# Shaping a nanobody against a Kineosporia DUF4262 protein

The target is a DUF4262 domain-containing protein from Kineosporia: MCLRCAGWSDAELLAKSRHDIEVHGWGFVHVEGGESAAFTYTVGLTRFHGHPELLVSGLEAEPAAGLLDDLAEDVQGGLRLAEGDRLGEECCPAHQLQLVEVEDPRRLAQAQQIYASSAGLVPALQVVYTDDRGRWPWEPAWAAGHWCQPVFGRPQRP

The starting binder is a nanobody (VHH): EVQLVESGGGVVQPGGSLRLSCAASGFTFSEAYMYWYRQAAGIERELIASILTDGRTSYVDSVKGRFTISRDNSENTMYLQMNSLRAEDTGLYYCAKLVLTTDPSGLFITISLYWGQGTLVTVSS

A model of the two together, with the target as the first chain:
């Protein structure tokens, strides 16, 4: 049963999500793309695990949530990610990730709405991924015709 | 049917002011999260201001201190007061309504935006 179809308002849906996130430790927001690239981010990592939220752009909802959930589980287990960190196996350049600080964390509107405080905005790191040839989206050779992956910060280049 | 109708755009000199309005219908306005976006020629729409159901507001740095978002729930209308306008503020200004769903667990929220048609603001000397 769709809660929206049962007549739930936006405020009621967000209140339910806040409660369920408090029980679980994190949740996800997927922002549908339209004319710009979609993006997905976590909500709750800052509040319950002392870690910036994680964001990925340019992926469909399911693969995005899967990637972020795997990283969030690692954060729960003690992993701490920071700007400039790189993840992935050296043998597999098409599976590399790089963490980039999100310059304007207001992009994570629902995270700010729920957990921003007088201490400041909820911080976030973008998980940037390589294309199928191991190239980063800021490289001149980034292949034409691929999905758009906007980067919301200033990456550390090699 | 959800409708968002922007008005108040026009031509203004640098340093001038404009007040944009967004008339809303087809939903419970007081329960909706509302946004102003703008789009300059050849680039993607950018979020510039938001206003929550409890009146909290947020702004992108480039407009902070110059623009003020507000809402009047009795008139189902959102406003954008734009002061100290600059040439780079030229563009098509859209109001937007958050459209959201969540799965039964509450752990996965999907959002999109319902858009108005936009109102043009031109800042020229």

The site comprises a target strand around F28 to V31, a helix from D10 to H24, and a helical patch from R106 to Q113. The binder's third variable loop, CDR3, pairs with the strand through backbone hydrogen bonds and lies against the helix, while CDR1 and CDR2 reach target Q113. Numbering is sequential along each chain and follows no antibody scheme.

All structures and effects on binding here are computed, and none has been tested by experiment.

## 1. T102V

Should T102V in the binder's CDR3 be avoided? No, it boosts predicted binding over the starting design and becomes the running best. Threonine only grazes target L3, L13 and S17, whereas valine rests against L13. Exchanging a hydroxyl for a methyl probably suits that hydrophobic neighbor, although binder Y33 and L52 lose their packing with target Q113.

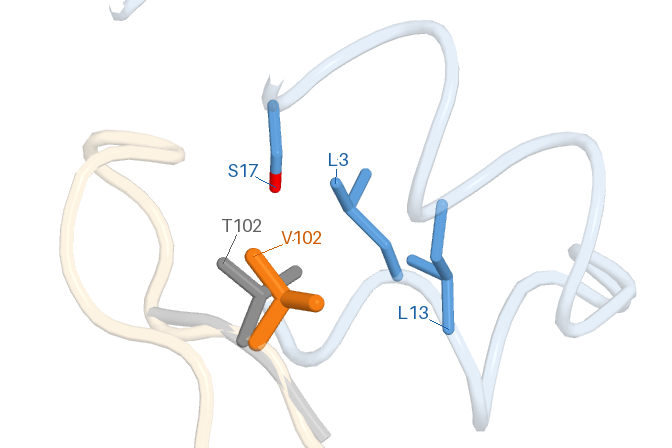
T102V beside target L3, L13 and S17, with the old side chain gray, the new one orange and target residues blue. The close-ups each come from a single predicted structure, whose polar contacts are dashed; a bond that most other predictions lack is treated as absent in the text.

## 2. F108Q

What does F108Q in CDR3 do to binding strength? Predicted strength falls far below the running best. The phenylalanine sits among target F28, H30, A61 and A65, and with glutamine the binder has no reliably modeled position. A polar amide is probably a poor replacement for a ring on this largely nonpolar surface.

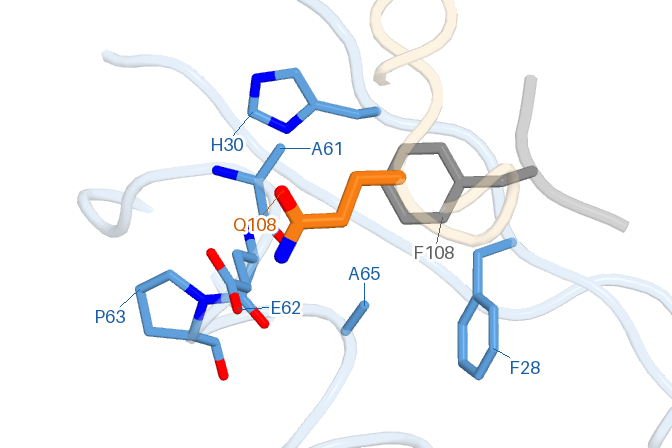
F108Q laid onto the earlier pose, near target F28, H30, A61 and A65.

## 3. L52Y

Does L52Y in CDR2 retain, exceed or fall short of the running best's binding? It roughly retains predicted binding and is not carried forward. Leucine has no consistent target contact here, while tyrosine reaches target Q113, and binder Y33 regains its contact there too. The added packing brings no clear benefit.

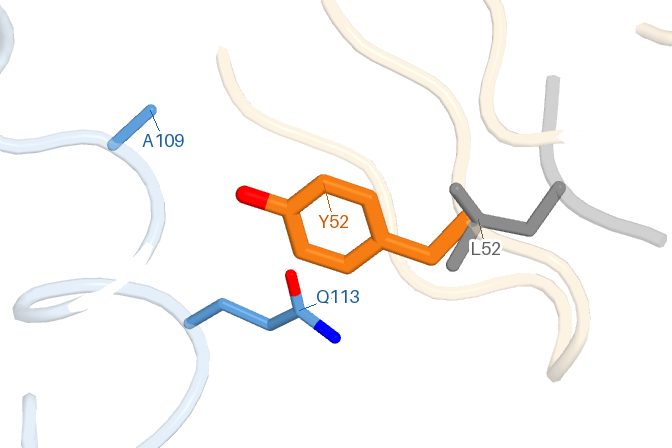
L52Y beside target A109 and Q113.

## 4. L98E, L107F and I111D

If we make L98E, L107F and I111D in CDR3, do we lose affinity? Yes, predicted affinity falls steeply, and the binder's placement becomes uncertain.

In the running best, binder L98 only brushes target D10. Binder L107 lies against target D20, I21 and H24, binder I111 covers target V29 and V31, and both form backbone bonds along the target strand. Aspartate beside two valines may be costly, and phenylalanine may crowd its site, but this variant cannot separate the causes.

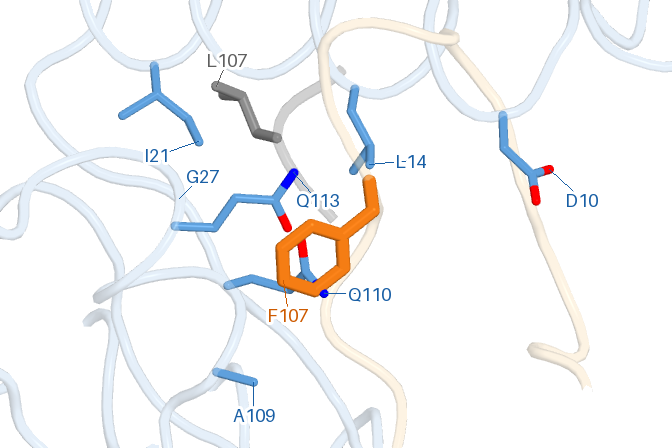
L107F laid onto the earlier pose, with target residues including L14, I21 and G27.

## 5. G106T, I109E and S112R

Could G106T, I109E and S112R give CDR3 a tighter hold? No, the predicted hold is far looser, with no dependable bound arrangement. Originally, the backbone of binder G106 bonds to target S17, and binder S112 touches target E32. Binder I109 nestles among target L14, S17 and V29 while pairing with F28 and H30. Burying a charge there is a plausible problem, as is losing glycine's flexibility, but neither is isolated.

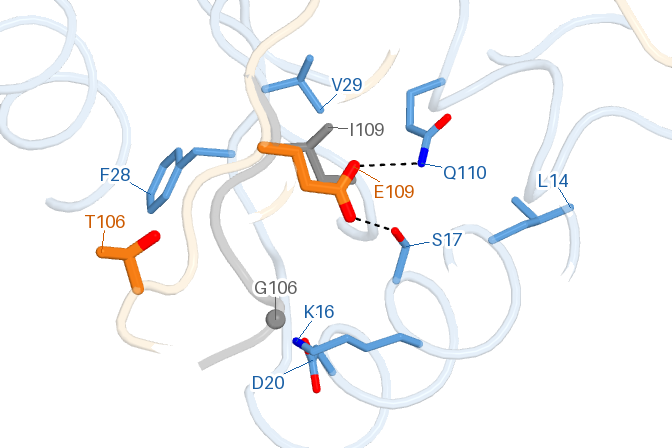
I109E and G106T near target L14, K16, S17, F28 and V29.

## 6. T53I

Is T53I in CDR2 harmful or helpful? Apparently neither: predicted binding is similar, and the running best stands. Threonine makes no lasting contact and isoleucine only skims target A11, so the added hydrophobic surface probably has little to cover.

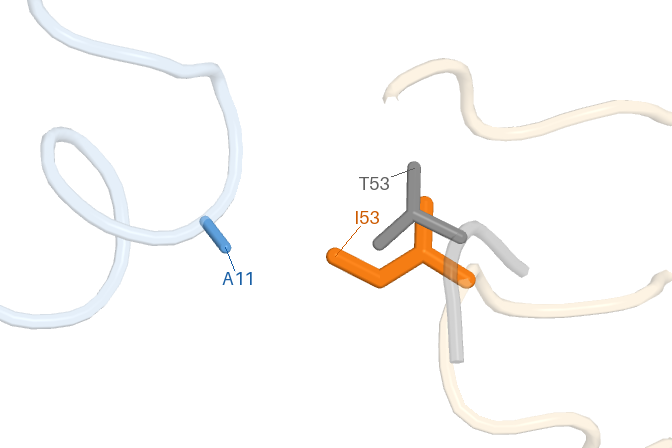
T53I beside target A11.

## 7. Y33S

Should Y33S in CDR1 be avoided? Yes, predicted binding drops. Tyrosine leans on target D10 and L14, while the short serine keeps no regular contact. Packing also disappears between binder L100 and target D10, and between binder I111 and target V29. A substantial side chain here may therefore help seat CDR3.

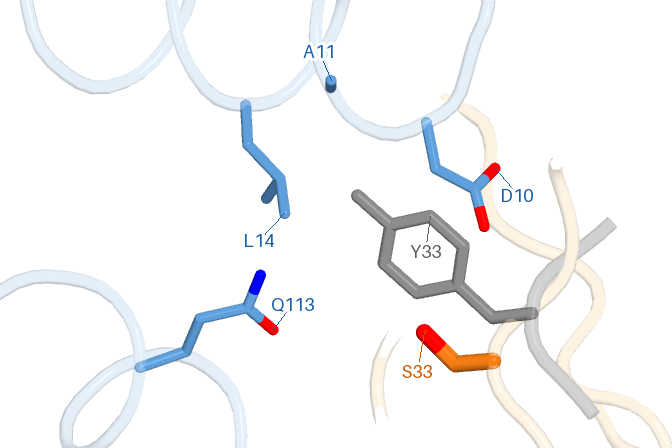
Y33S with target D10, A11, L14 and Q113.

## 8. Y33R

How does Y33R, at the same binder position, affect binding strength? Computed strength decreases sharply. Arginine might seem a natural partner for target D10, yet no trustworthy complex emerges. Tyrosine also covers target L14, so this result and the serine result suggest that the position needs nonpolar surface.

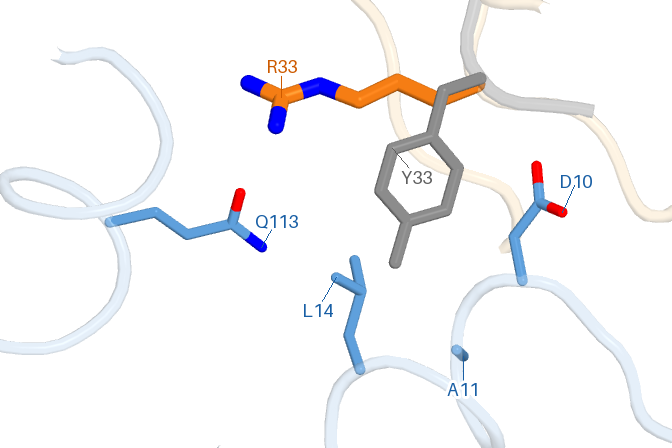
Y33R laid onto the earlier pose, near target D10, A11, L14 and Q113.

## 9. L100P

Does L100P in CDR3 match, beat or trail the running best? It about matches it in predicted binding and is not adopted. Proline keeps leucine's backbone bond to target R4 and its packing with D10 and L14, but gives up L13. Meanwhile, binder Y33, L52 and R56 gain contacts with target Q113, which may offset the loss.

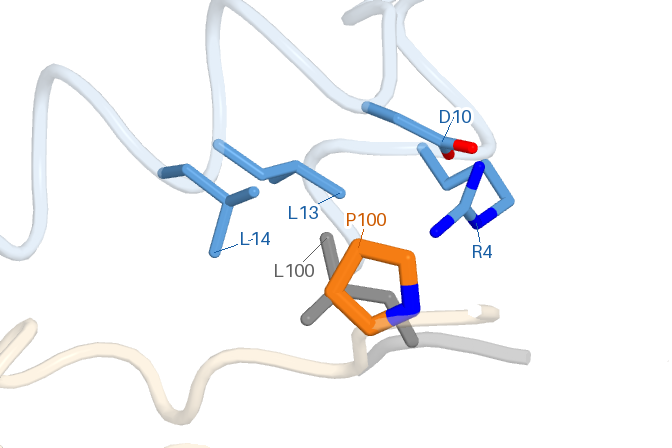
L100P with target R4, D10, L13 and L14.

## 10. I109W

If we make I109W in CDR3, do we lose affinity? Yes, expected affinity plunges, and the binder cannot be placed with confidence. Isoleucine fits against target L14, S17 and V29 while its backbone bonds to F28 and H30. Tryptophan is hydrophobic too, but is probably too bulky to fit without disrupting that pairing.

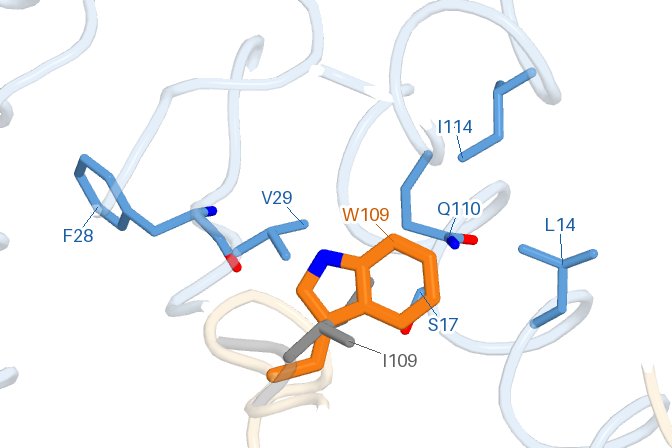
I109W among target L14, S17, F28, V29, Q110 and I114.

## 11. P104G, S105R and T110L

Could P104G, S105R and T110L in CDR3 tighten the binder's grip? No, the modeled grip is much looser. Glycine loses proline's backbone bond to target K16, and arginine, like serine, hardly reaches target K16 and D20. Leucine keeps threonine's contact with target E32 and adds H30, while binder I111 gains target Q110.

These small changes do not readily explain so large a loss. Trading rigid proline for flexible glycine may unsettle the loop, but that substitution is not tested alone.

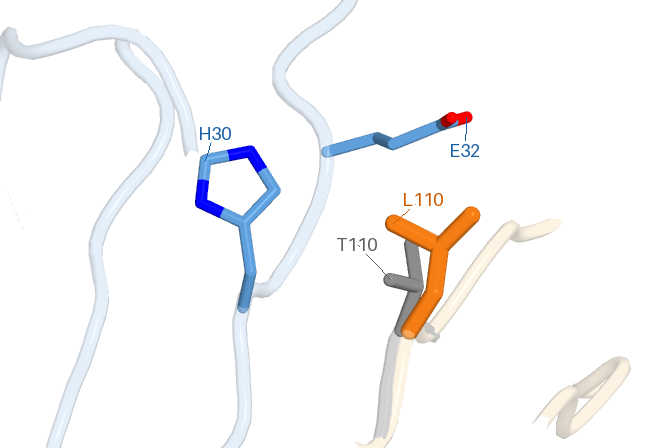
T110L beside target H30 and E32.

## 12. Y33I, T53I and L98E

Is combining Y33I, T53I and L98E, one in each CDR, harmful or helpful? Helpful, according to the prediction, and all three enter the running best.

Binder residue 33 moves from target D10 and L14 to A109 and Q113. Binder residue 53, previously unengaged, now touches target Q113 and bonds to it through its own backbone. Binder E98 exchanges leucine's faint contact with target D10 for a hydrogen bond to Q110. Elsewhere, binder L52 gains target Q112 and Q113, binder E44 gains target S36, and binder I111 loses target V29.

The binder appears to settle toward the glutamine-rich patch. No single substitution earns the credit, and T53I alone was neutral.

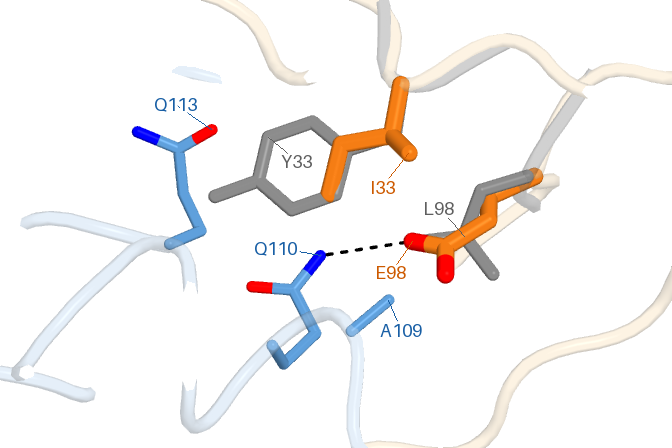
Y33I and L98E near target A109, Q110 and Q113, with the old binder laid onto the new pose.

## 13. I53Y, L107F and I111N

Should the binder substitutions I53Y, L107F and I111N be avoided? As a set, yes: predicted binding drops severely, leaving no convincing pose. They alter the residues that meet, respectively, target Q113, the helix at D20, I21 and H24, and the strand at V31. As in variant 4, L107F accompanies a polar replacement for binder I111, so their effects remain entangled.

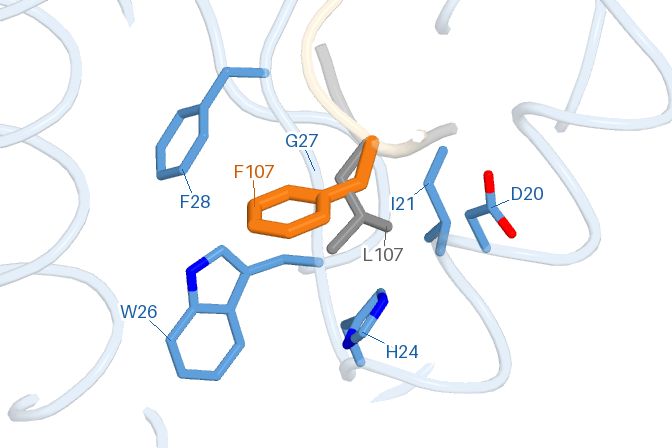
L107F with target D20, I21, H24, W26, G27 and F28.

## 14. L52S

What is the impact of L52S in CDR2? Predicted binding strength decreases. Leucine now lies against target Q112 and Q113, whereas serine scarcely reaches Q113. Binder I53 also loses its backbone bond to that glutamine, although binder I111 regains target V29. Bulk at position 52 seems to brace CDR2 against the patch.

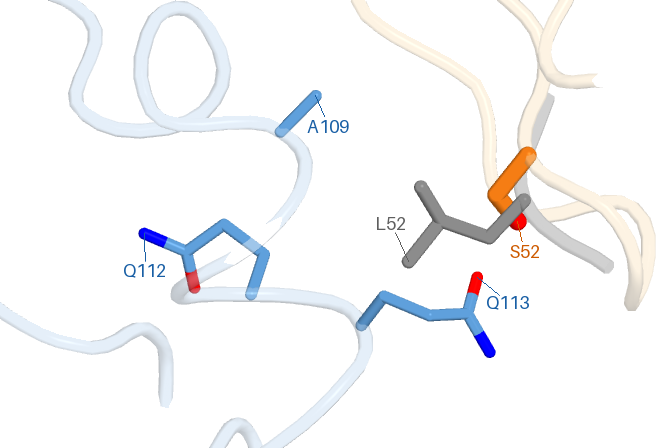
L52S near target A109, Q112 and Q113.

## 15. L52Y

Does L52Y, made on the present running best, retain, exceed or fall short of its binding? It exceeds it in the prediction and is carried forward. Tyrosine contacts target Q112 and Q113, as leucine does. Elsewhere, binder E31 gains packing and a hydrogen bond with target A11, and the backbone of framework L47 bonds to target R106, while binder E44 leaves target S36.

The same substitution was neutral in variant 3. A broad ring may pay off only once the neighboring residues sit against the glutamines.

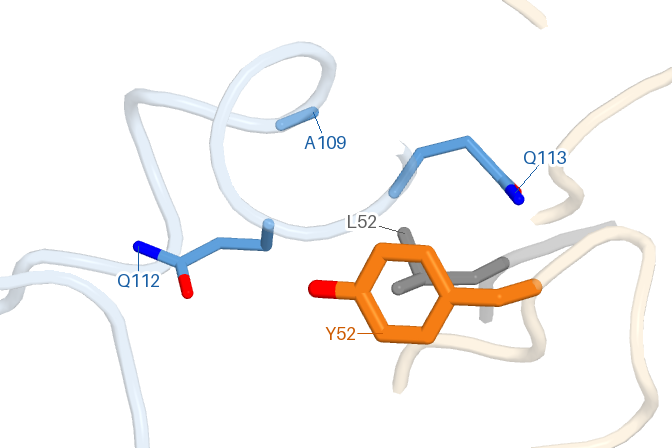
L52Y near target A109, Q112 and Q113.

## 16. A32Y

If we make A32Y in CDR1, do we lose affinity? No, predicted affinity is about the same, and the running best stays. Alanine has no stable contact, while tyrosine touches and hydrogen-bonds to target D10, which binder L100 also gains. Losses may cancel this: binder E31 gives up its bond to target A11, binder L100 leaves target L13, and binder I111 leaves target V31.

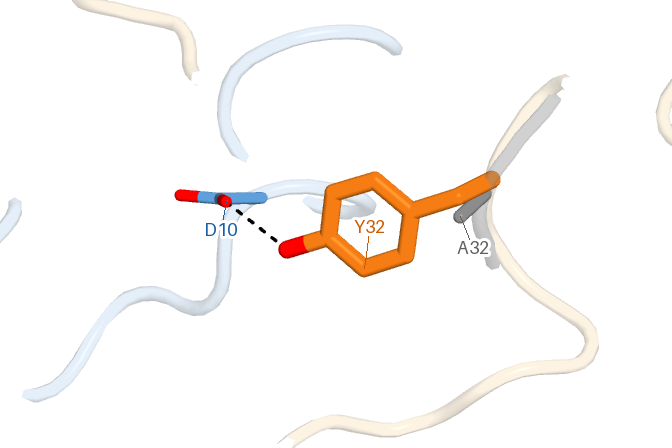
A32Y beside target D10.

## What this target wants from a binder

The best design overall carries Y33I, L52Y, T53I, L98E and T102V. Its interface is modeled with confidence, and its predicted binding is far better than that of the start.

Its sequence is: EVQLVESGGGVVQPGGSLRLSCAASGFTFSEAIMYWYRQAAGIERELIASIYIDGRTSYVDSVKGRFTISRDNSENTMYLQMNSLRAEDTGLYYCAKEVLTVDPSGLFITISLYWGQGTLVTVSS

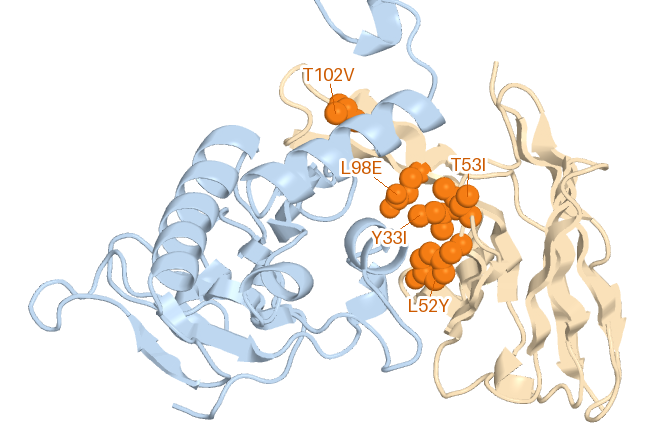
The final complex, with the target pale blue, the binder pale orange and side chains that differ from the start as orange spheres.

The predictions favor a CDR3 that pairs its backbone with target F28, H30 and E32 and presents well-fitted hydrophobic side chains: leucine at binder position 107, an aromatic ring at 108, and isoleucines at 109 and 111. A small nonpolar residue at binder 102 suits target L13, while binder 100 accepts leucine or proline.

They also favor engaging target Q110, Q112 and Q113 through binder I33, I53 and E98 as a group, with tyrosine at 52 once that group is present.

They disfavor glutamine at binder 108, tryptophan at 109, serine at 33 or 52, and arginine at 33. Polar residues at binder 109 or 111, phenylalanine at 107 and replacement of P104 or G106 also look risky, though that evidence comes only from combined substitutions.